The target was pyridoxamine 5'-phosphate oxidase from Actinomycetes.

Target sequence: MTDNSYLDPWLSGRPRAAARQIATRILAGPHLSILSTTNRDGSPQASVIFVKPDGDDLLFSTIEGRRKTLNMQRDPRVSLLVHGLVADGAEFTYAAISGVVELTDDPEDAFHQVMYDLYMGGATPPPEPGAHRLVGRLRPTHIYAPPVDDAASEQH

Starting binder sequence: GESSKEKRKKFAKRLIKQLKKAIKNLEKQHPDNPPTFQVAAKEFKKLLKYAEKEASGFFFDFDFD

This is the structural model for those sequences.
């Protein structure tokens, strides 16, 4: 089995270090992510999320009762596709991150405000009557970035 | 300073630009592209439609279902 070890300058057998390098690139701009979770019947469910790095982990906000939330409460294994990553001297444009998610309460919606601070410069979130916000903590176990053309490095 | 509405409008403009770029890149046909690229492009198109519709009063959920 081929294990893609040639991509390991980011992954060097140290998932925490690779996660931090990816986290640095996520903070350089709003990078769109696709979270894949597992439905009750085993089929995949995909949705758009935005993430915030926290050490070696990735945090995101969600609401109790959403399909992805129910899926992760049942099976915490996920895959996250982070699009638009560009590394200095590299040619890849995304990272695929496998891991597990821990869901915890978001008291006072404080983390939801943190996401507004990060992505919207401290804009005030609208009221969400009836919603129960949660924090998802994605703990990466594998990170893969295939070799692709690096459009940001090209001269045109 | 800048009001909360103006901050949300700025983010919506940046998001629309990034979404258009991402959709274009994900829809490129390559023999090695995984099937998930088409799913990702579909989800980004949904968000793009929302962002363009709501730009002047935009609020953002950060978690579409």
């Amino acid at each position: 089995m081929t294990d893609n070890s040639y991509l390991d300058p980011w992954l060097s057998g140290r998932p925490r270090a690779a996660a931090r390098q990816i986290a640095t690139r996520i903070l350089a701009g709003p990078h769109l992510s696709i979270l894949s979770t597992t439905n009750r019947d085993g089929s995949p469910q995909a949705s758009v999320i935005f993430v915030k790095p926290d050490g070696d982990d990735l945090l995101f906000s969600t609401i109790e009762g959403r399909r992805k939330t129910l899926n992760m409460q049942r099976d915490p294994r996920v895959s996250l596709l982070v699009h638009g990553l560009v590394a200095d001297g590299a040619e890849f444009t995304y990272a695929a991150i496998s891991g597990v998610v821990e869901l915890t309460d978001d008291p006072e919606d404080a983390f939801h405000q943190v996401m507004y601070d990060l992505y919207m410069g401290g804009a005030t979130p609208p009221p969400e009557p009836g919603a129960h916000r949660l924090v998802g903590r994605l703990r990466p176990t594998h990170i893969y970035a295939p070799p692709v053309d690096d459009a940001a490095s090209e001269q045109h | 300073g800048e009001s909360s509405k103006e901050k949300r409008k700025k983010f919506a403009k940046r998001l629309i630009k990034q979404l258009k770029k991402a959709i274009k890149n994900l829809e490129k046909q390559h023999p090695d592209n995984p099937p998930t690229f088409q799913v990702a492009a579909k989800e980004f198109k949904k968000l793009l439609k929302y962002a363009e519709k709501e730009a002047s009063g935009f609020f953002f959920d950060f978690d579409f279902d």

All structures and changes in binding were computed rather than measured.

## Round 1

Consider F58->Y, which was predicted to worsen binding. The edit added a hydroxyl to an aromatic ring in the binder's C-terminal loop. Neither the starting design nor the variant could be placed reliably on the target, so contacts could not explain the decline. The start remained the running best.

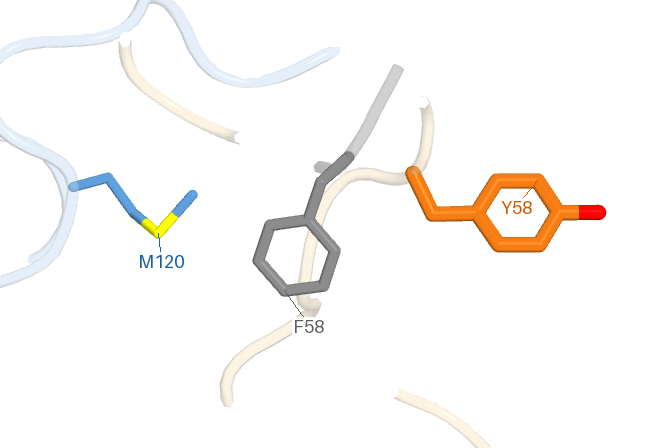
Binder F58->Y near target M120, with the old side chain gray, the new one orange and target residues blue. Throughout, dashed lines are the polar contacts of just the one model drawn; the text goes by what most predictions agree on, which may be fewer bonds.

## Round 2

With S4->P and F37->H made together, recognition of the target was expected to deteriorate. Proline removed a hydroxyl and a backbone NH early in helix 1, and histidine made a hydrophobic position in helix 2 more polar. The binding mode stayed uncertain, leaving neither edit clearly responsible, and both were dropped.

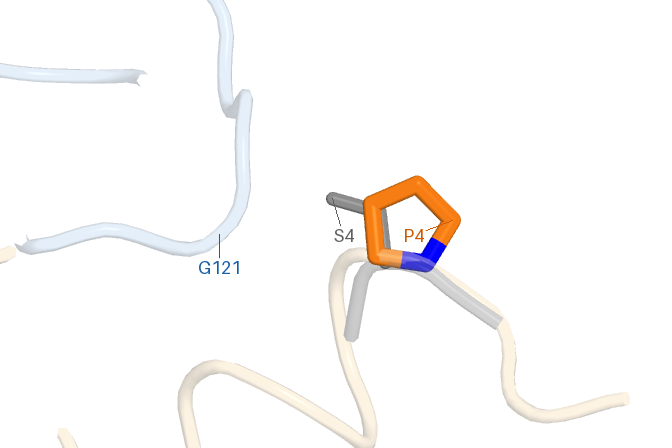
Binder S4->P near target G121, with the old binder laid onto the new pose.

## Round 3

Once S4->L and F11->L were made, the modelled binder gripped the target more loosely than the running best did. Both positions in helix 1 became leucine, one giving up a small polar group and the other an aromatic ring. There were no dependable contacts to compare, and the pair was discarded.

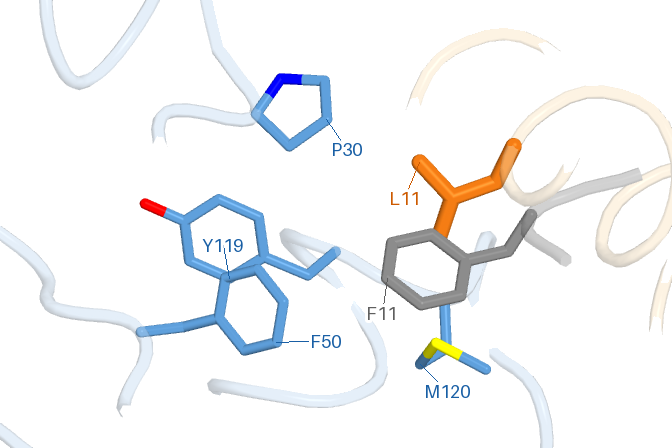
Binder F11->L with target P30, F50, Y119 and M120.

## Round 4

Judged against the running best, L19->F with F59->I conferred diminished predicted binding. Helix 1 gained a bulky ring while the terminal loop traded one for a branched chain. These exchanges among hydrophobic residues left the binder's placement unresolved, and neither was kept.

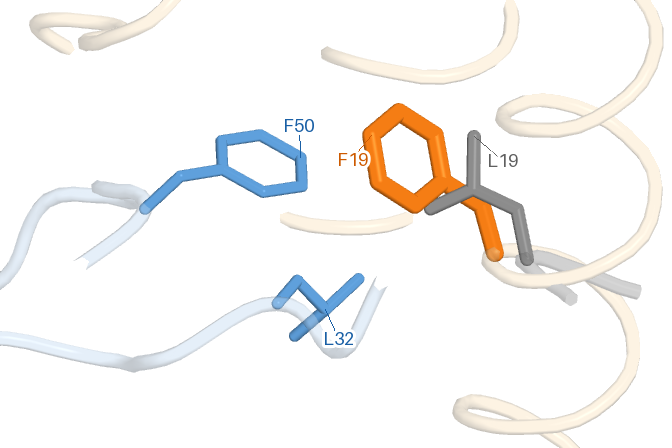
Binder L19->F with target L32 and F50.

## Round 5

The pairing of F58->Y and F59->L tended to worsen computed binding. Tyrosine had already fared poorly alone, and a smaller hydrophobic neighbor in the loop did not rescue it. Again no trustworthy arrangement emerged, so the start was retained.

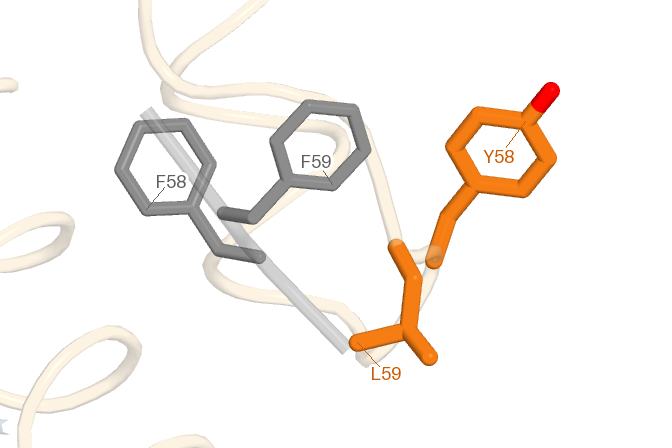
Binder F58->Y and F59->L, with the old binder laid onto the new pose and no target residue close enough to draw.

## Round 6

When S4->H and D61->G were introduced, predicted recognition deteriorated. Histidine enlarged the side chain near the start of helix 1, while glycine removed a negative charge and allowed the terminal loop more freedom. With both complexes poorly defined, the cause was unclear. The edits were set aside.

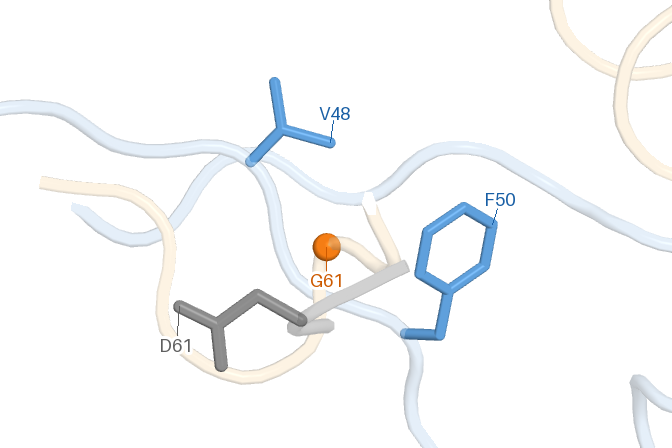
Binder D61->G with target V48 and F50, the old binder laid onto the new pose.

## Round 7

Once F11->M and F62->Q were in place, the binder was expected to hold the target more loosely than the running best did. A ring in helix 1 became a flexible thioether chain, and one in the terminal loop became a polar amide. The model still offered no credible interface to interpret, and the variant was not carried forward.

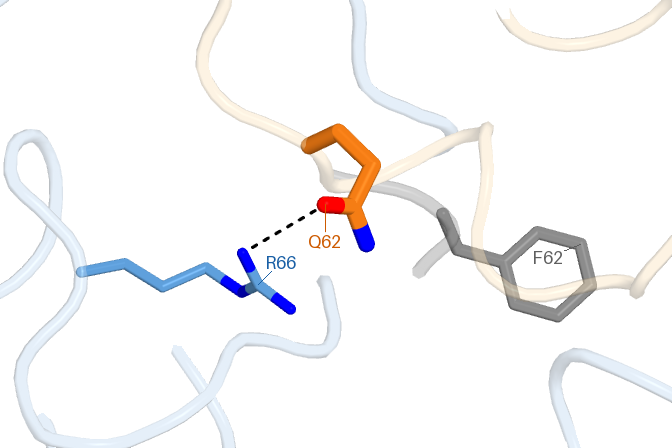
Binder F62->Q near target R66, with the old binder laid onto the new pose.

## Round 8

Against the running best, F59->R with F62->Q conferred greatly improved predicted binding. A well-defined complex appeared where there had been none. Binder R59 lay against target P126, hydrogen-bonded to the backbone of P126 and P127, and formed a salt bridge with E128. Binder Q62 only grazed target R66.

Arginine plausibly suited this loop of the target because it could donate hydrogen bonds to backbone carbonyls and pair with a nearby acid, which phenylalanine, isoleucine and leucine could not. Neither edit was tried alone, however, and F11->M might have masked a benefit of Q62 in round 7, so the credit stayed shared. This variant became the running best.

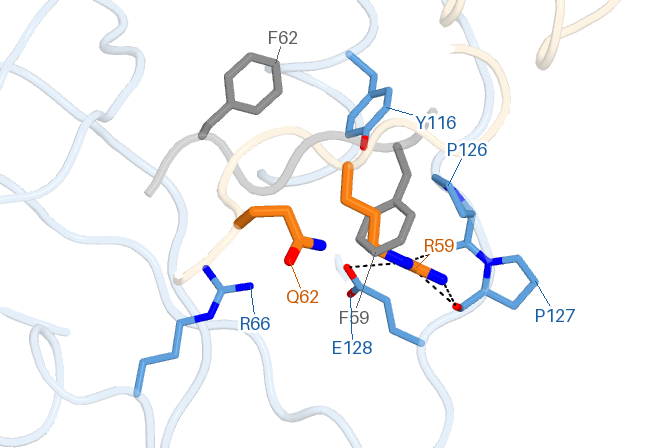
Binder F59->R and F62->Q with target R66, Y116, P126, P127 and E128, the old binder laid onto the new pose.

## Round 9

Next came L26->E, which worsened predicted binding severely. Binder L26, in helix 1, had rested against target H83 on a strand. With glutamate there, the binder no longer settled into a reliable position. The likely cost was putting a charged group, which prefers water, where a nonpolar side chain had covered the histidine ring. Leucine was kept.

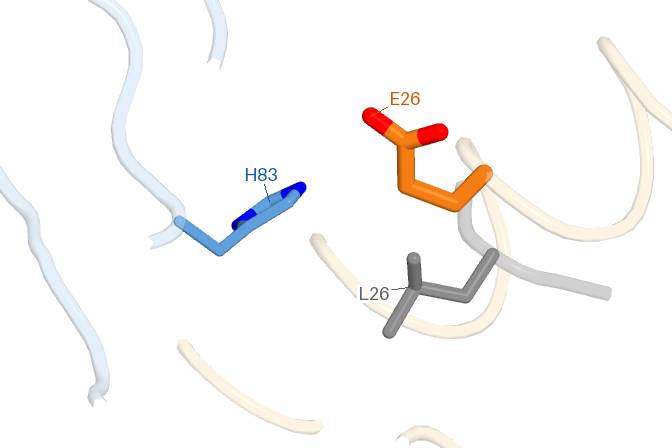
Binder L26->E beside target H83, with the variant laid onto the earlier design's pose.

## Round 10

With N25->Q and D65->E made, recognition of the target was predicted to improve. Each edit lengthened a side chain by a methylene. In helix 1, binder N25 had only brushed target H83, whereas Q25 reached the ring of target F92. At the binder's C-terminus, E65 kept the salt bridge that D65 had made with target R67 but lost the close packing against it.

The terminal loop also rearranged. Binder F58 gained contact with target F50 and a backbone hydrogen bond to Y116. Binder F60 moved its backbone hydrogen bond from target Y116 to R133, and binder D61 lost its salt bridge to R133. Longer reach may have helped, but the gain could not be assigned to either edit. Both entered the running best.

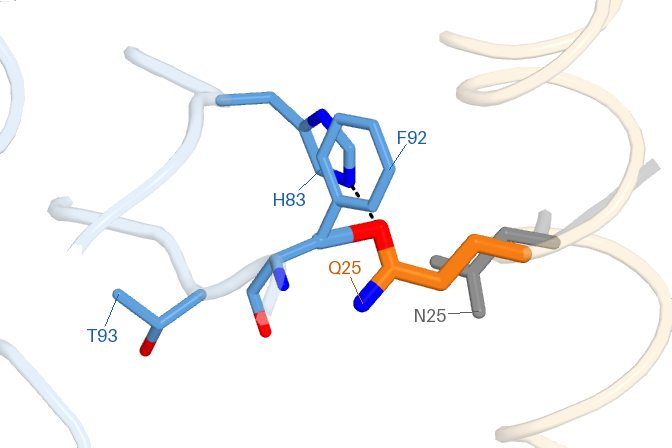
Binder N25->Q with target H83, F92 and T93.

## Round 11

Once L15->F and Q25->S were made, the modelled grip was much looser than that of the running best. In helix 1, binder L15 had leaned on target F50 and Q25 on target F92, but the variant had no dependable placement. The added ring may have crowded F50, or serine may have been too short to reach F92. Both edits were rejected.

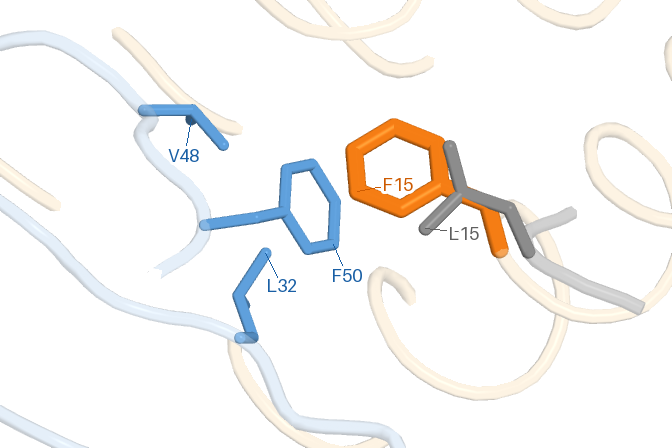
Binder L15->F with target L32, V48 and F50.

## Round 12

Compared with the running best, S4->Q with L19->N conferred sharply diminished predicted binding. Binder S4 had nestled against target A123 and T124, hydrogen-bonding to both the backbone and side chain of T124. Farther along helix 1, L19 had met target L32. The edited complex became too uncertain to read. Glutamine may have been too long for the close fit of serine, and asparagine was a poor chemical match for leucine. Neither was kept.

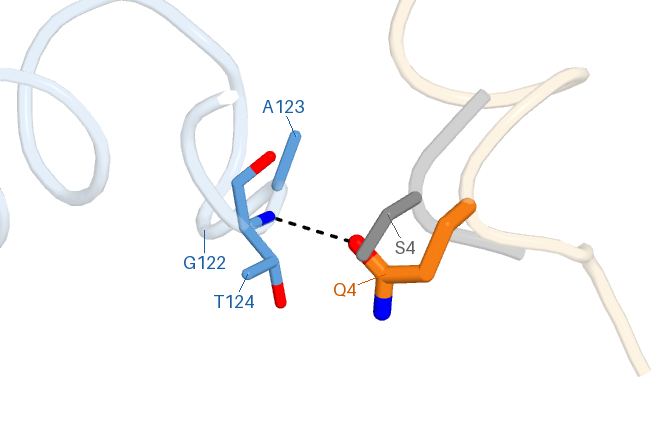
Binder S4->Q with target G122, A123 and T124.

## Round 13

Consider S4->T with F11->Q, which was computed to worsen binding greatly. Binder F11 had sat among target F50, Y119 and M120, and S4 had bonded to target T124. The variant lost its defined binding mode. Threonine retained a hydroxyl but added a branch, while glutamine put a polar amide into an aromatic, hydrophobic patch. Either could have been disruptive, and the running best stood.

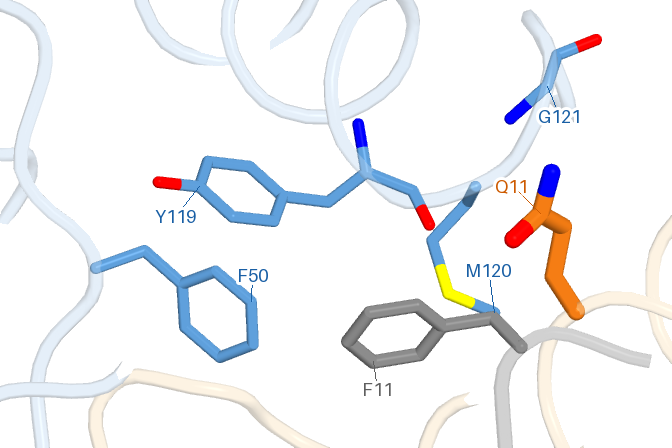
Binder F11->Q with target F50, Y119, M120 and G121.

## Round 14

When E43->W and D61->M were combined, predicted recognition deteriorated steeply. Binder E43, in helix 2, had lain across target I34, A46 and S47. Binder D61, in the terminal loop, had formed salt bridges with target R66 and K68 and hydrogen bonds with T62, I63 and R66.

No reliable complex survived the edits. Methionine could not replace the charge pairing, and tryptophan may have been too bulky against the target's strands, though their effects were not separated. Both were dropped.

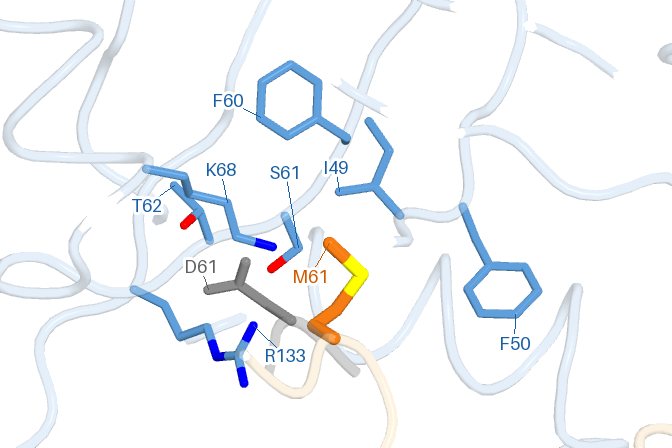
Binder D61->M with nearby target residues, including F50, S61, T62, K68 and R133.

## Round 15

Once F60->L was made, the binder was predicted to grip the target more tightly than the running best did. Leucine at this loop position touched the same target residues as phenylalanine had: F50, M115, Y116, Y119 and M120. Its backbone hydrogen bond returned from target R133 to Y116, and binder D61 settled against R133 and regained that salt bridge.

In exchange, binder L47 and F58 lost contact with target F50, and F58 gave up its backbone bond to Y116. The smaller side chain seemed to fill the hydrophobic pocket while letting the loop sit more favorably. L60 joined the running best.

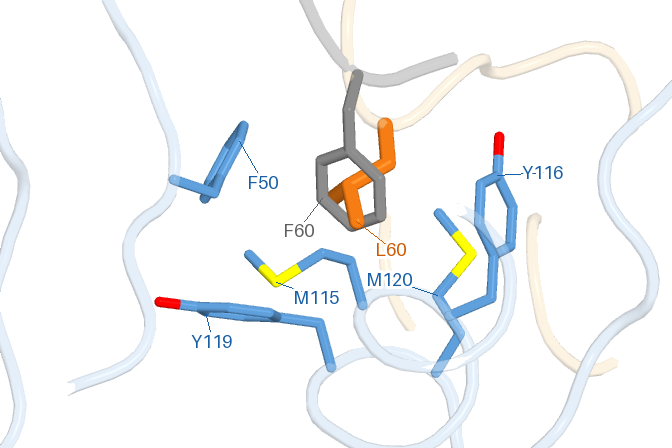
Binder F60->L with target F50, M115, Y116, Y119 and M120.

## Round 16

Judged against the running best, A40->I conferred much weaker predicted binding. Binder A40, in helix 2, had touched target I34, and isoleucine reached both I34 and L81. However, binder F37 lost contact with target L81, Q25 with target H83, and R8 with target Y116. The larger, branched side chain probably displaced its neighbors and shifted the binder, costing more than it added. Alanine stayed.

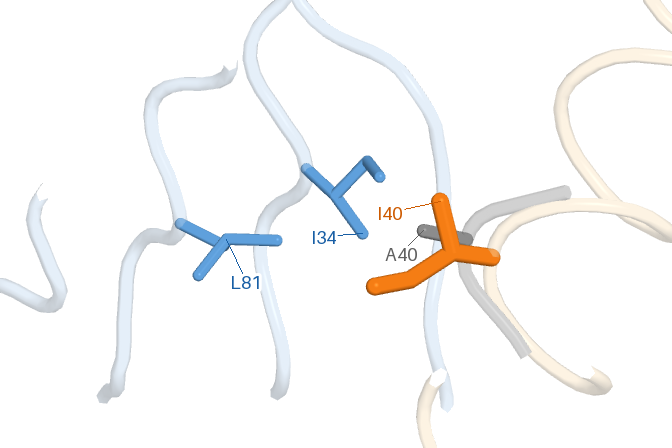
Binder A40->I with target I34 and L81.

## Round 17

The combination of S4->N and L19->I tended to worsen computed binding by a wide margin. Binder N4 still lay against target A123 and T124 and bonded to the T124 backbone, but lost serine's bond to the threonine side chain. Binder I19 made only glancing contact with target L32, where leucine had fitted closely.

Contacts also disappeared between binder R8 and target Y116, binder Q25 and target H83, and binder F58 and target M120. Even these modest changes in shape appeared to unsettle helix 1, and the pair was discarded.

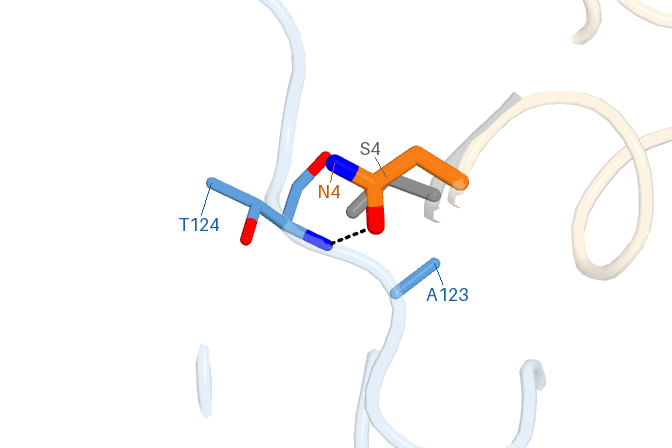
Binder S4->N with target A123 and T124.

## Round 18

With E27->K and E43->D made, recognition was expected to deteriorate greatly. Binder position 27, in helix 1, had no persistent target contact with either charge. In helix 2, E43 had rested on target I34, A46 and S47, whereas the shorter D43 only skimmed these and V48. Binder Q25 also lost target F92, and binder D61 lost its packing against target R133.

The contacts suggested that glutamate's length mattered, although an indirect effect of the charge reversal could not be excluded. Neither edit was kept.

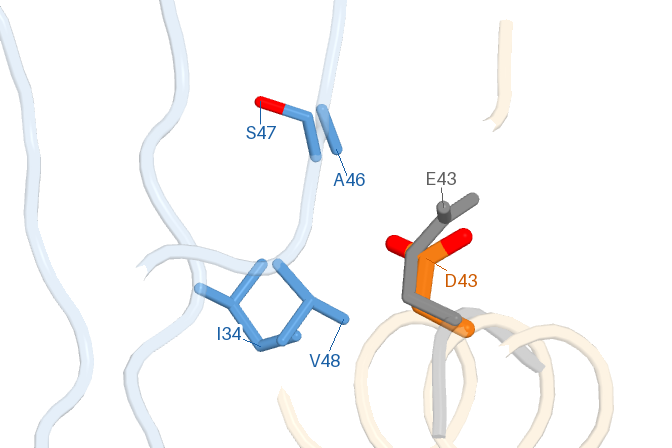
Binder E43->D with target I34, A46, S47 and V48.

## What the target favored

The best design overall came from round 15. It carried N25->Q, F59->R, F60->L, F62->Q and D65->E, and its predicted binding was far better than the start's, with a confidently modelled interface.

Final binder sequence: GESSKEKRKKFAKRLIKQLKKAIKQLEKQHPDNPPTFQVAAKEFKKLLKYAEKEASGFRLDQDFE

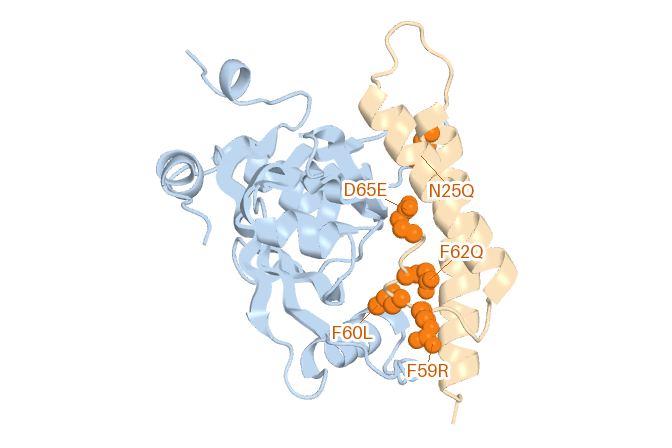
The whole final complex, with the target pale blue, the binder pale orange and side chains that differ from the start as orange spheres.

The predictions favored hydrophobic side chains around target F50, M115, Y116, Y119 and M120, supplied by binder F11, L15, F58 and L60, with leucine preferred to phenylalanine at 60. Along the target's strands, they favored a close fit: binder L19 and F44 against L32, a small A40 and a long E43 against I34, F37 against L81 and Y94, and nonpolar L26 against H83. Binder Q25 hydrogen-bonded to target H83 and reached F92.

Around these surfaces, the favored design offered matching polar groups. Binder S4 placed a small hydroxyl at target T124, while binder K7, R8 and R14 bonded to the target backbone at G121, T124 and Y119. Binder R59 supplied a positive charge and hydrogen-bond donors to target P126, P127 and E128, and binder D61 a negative charge to target R66 and R133.

The predictions argued most directly against a charge in place of binder L26 and extra bulk at A40. On evidence from paired edits only, they also disfavored enlarging S4 or L15, making F11 or L19 polar, reshaping L19, shortening Q25, resizing E43 and removing the acid at D61.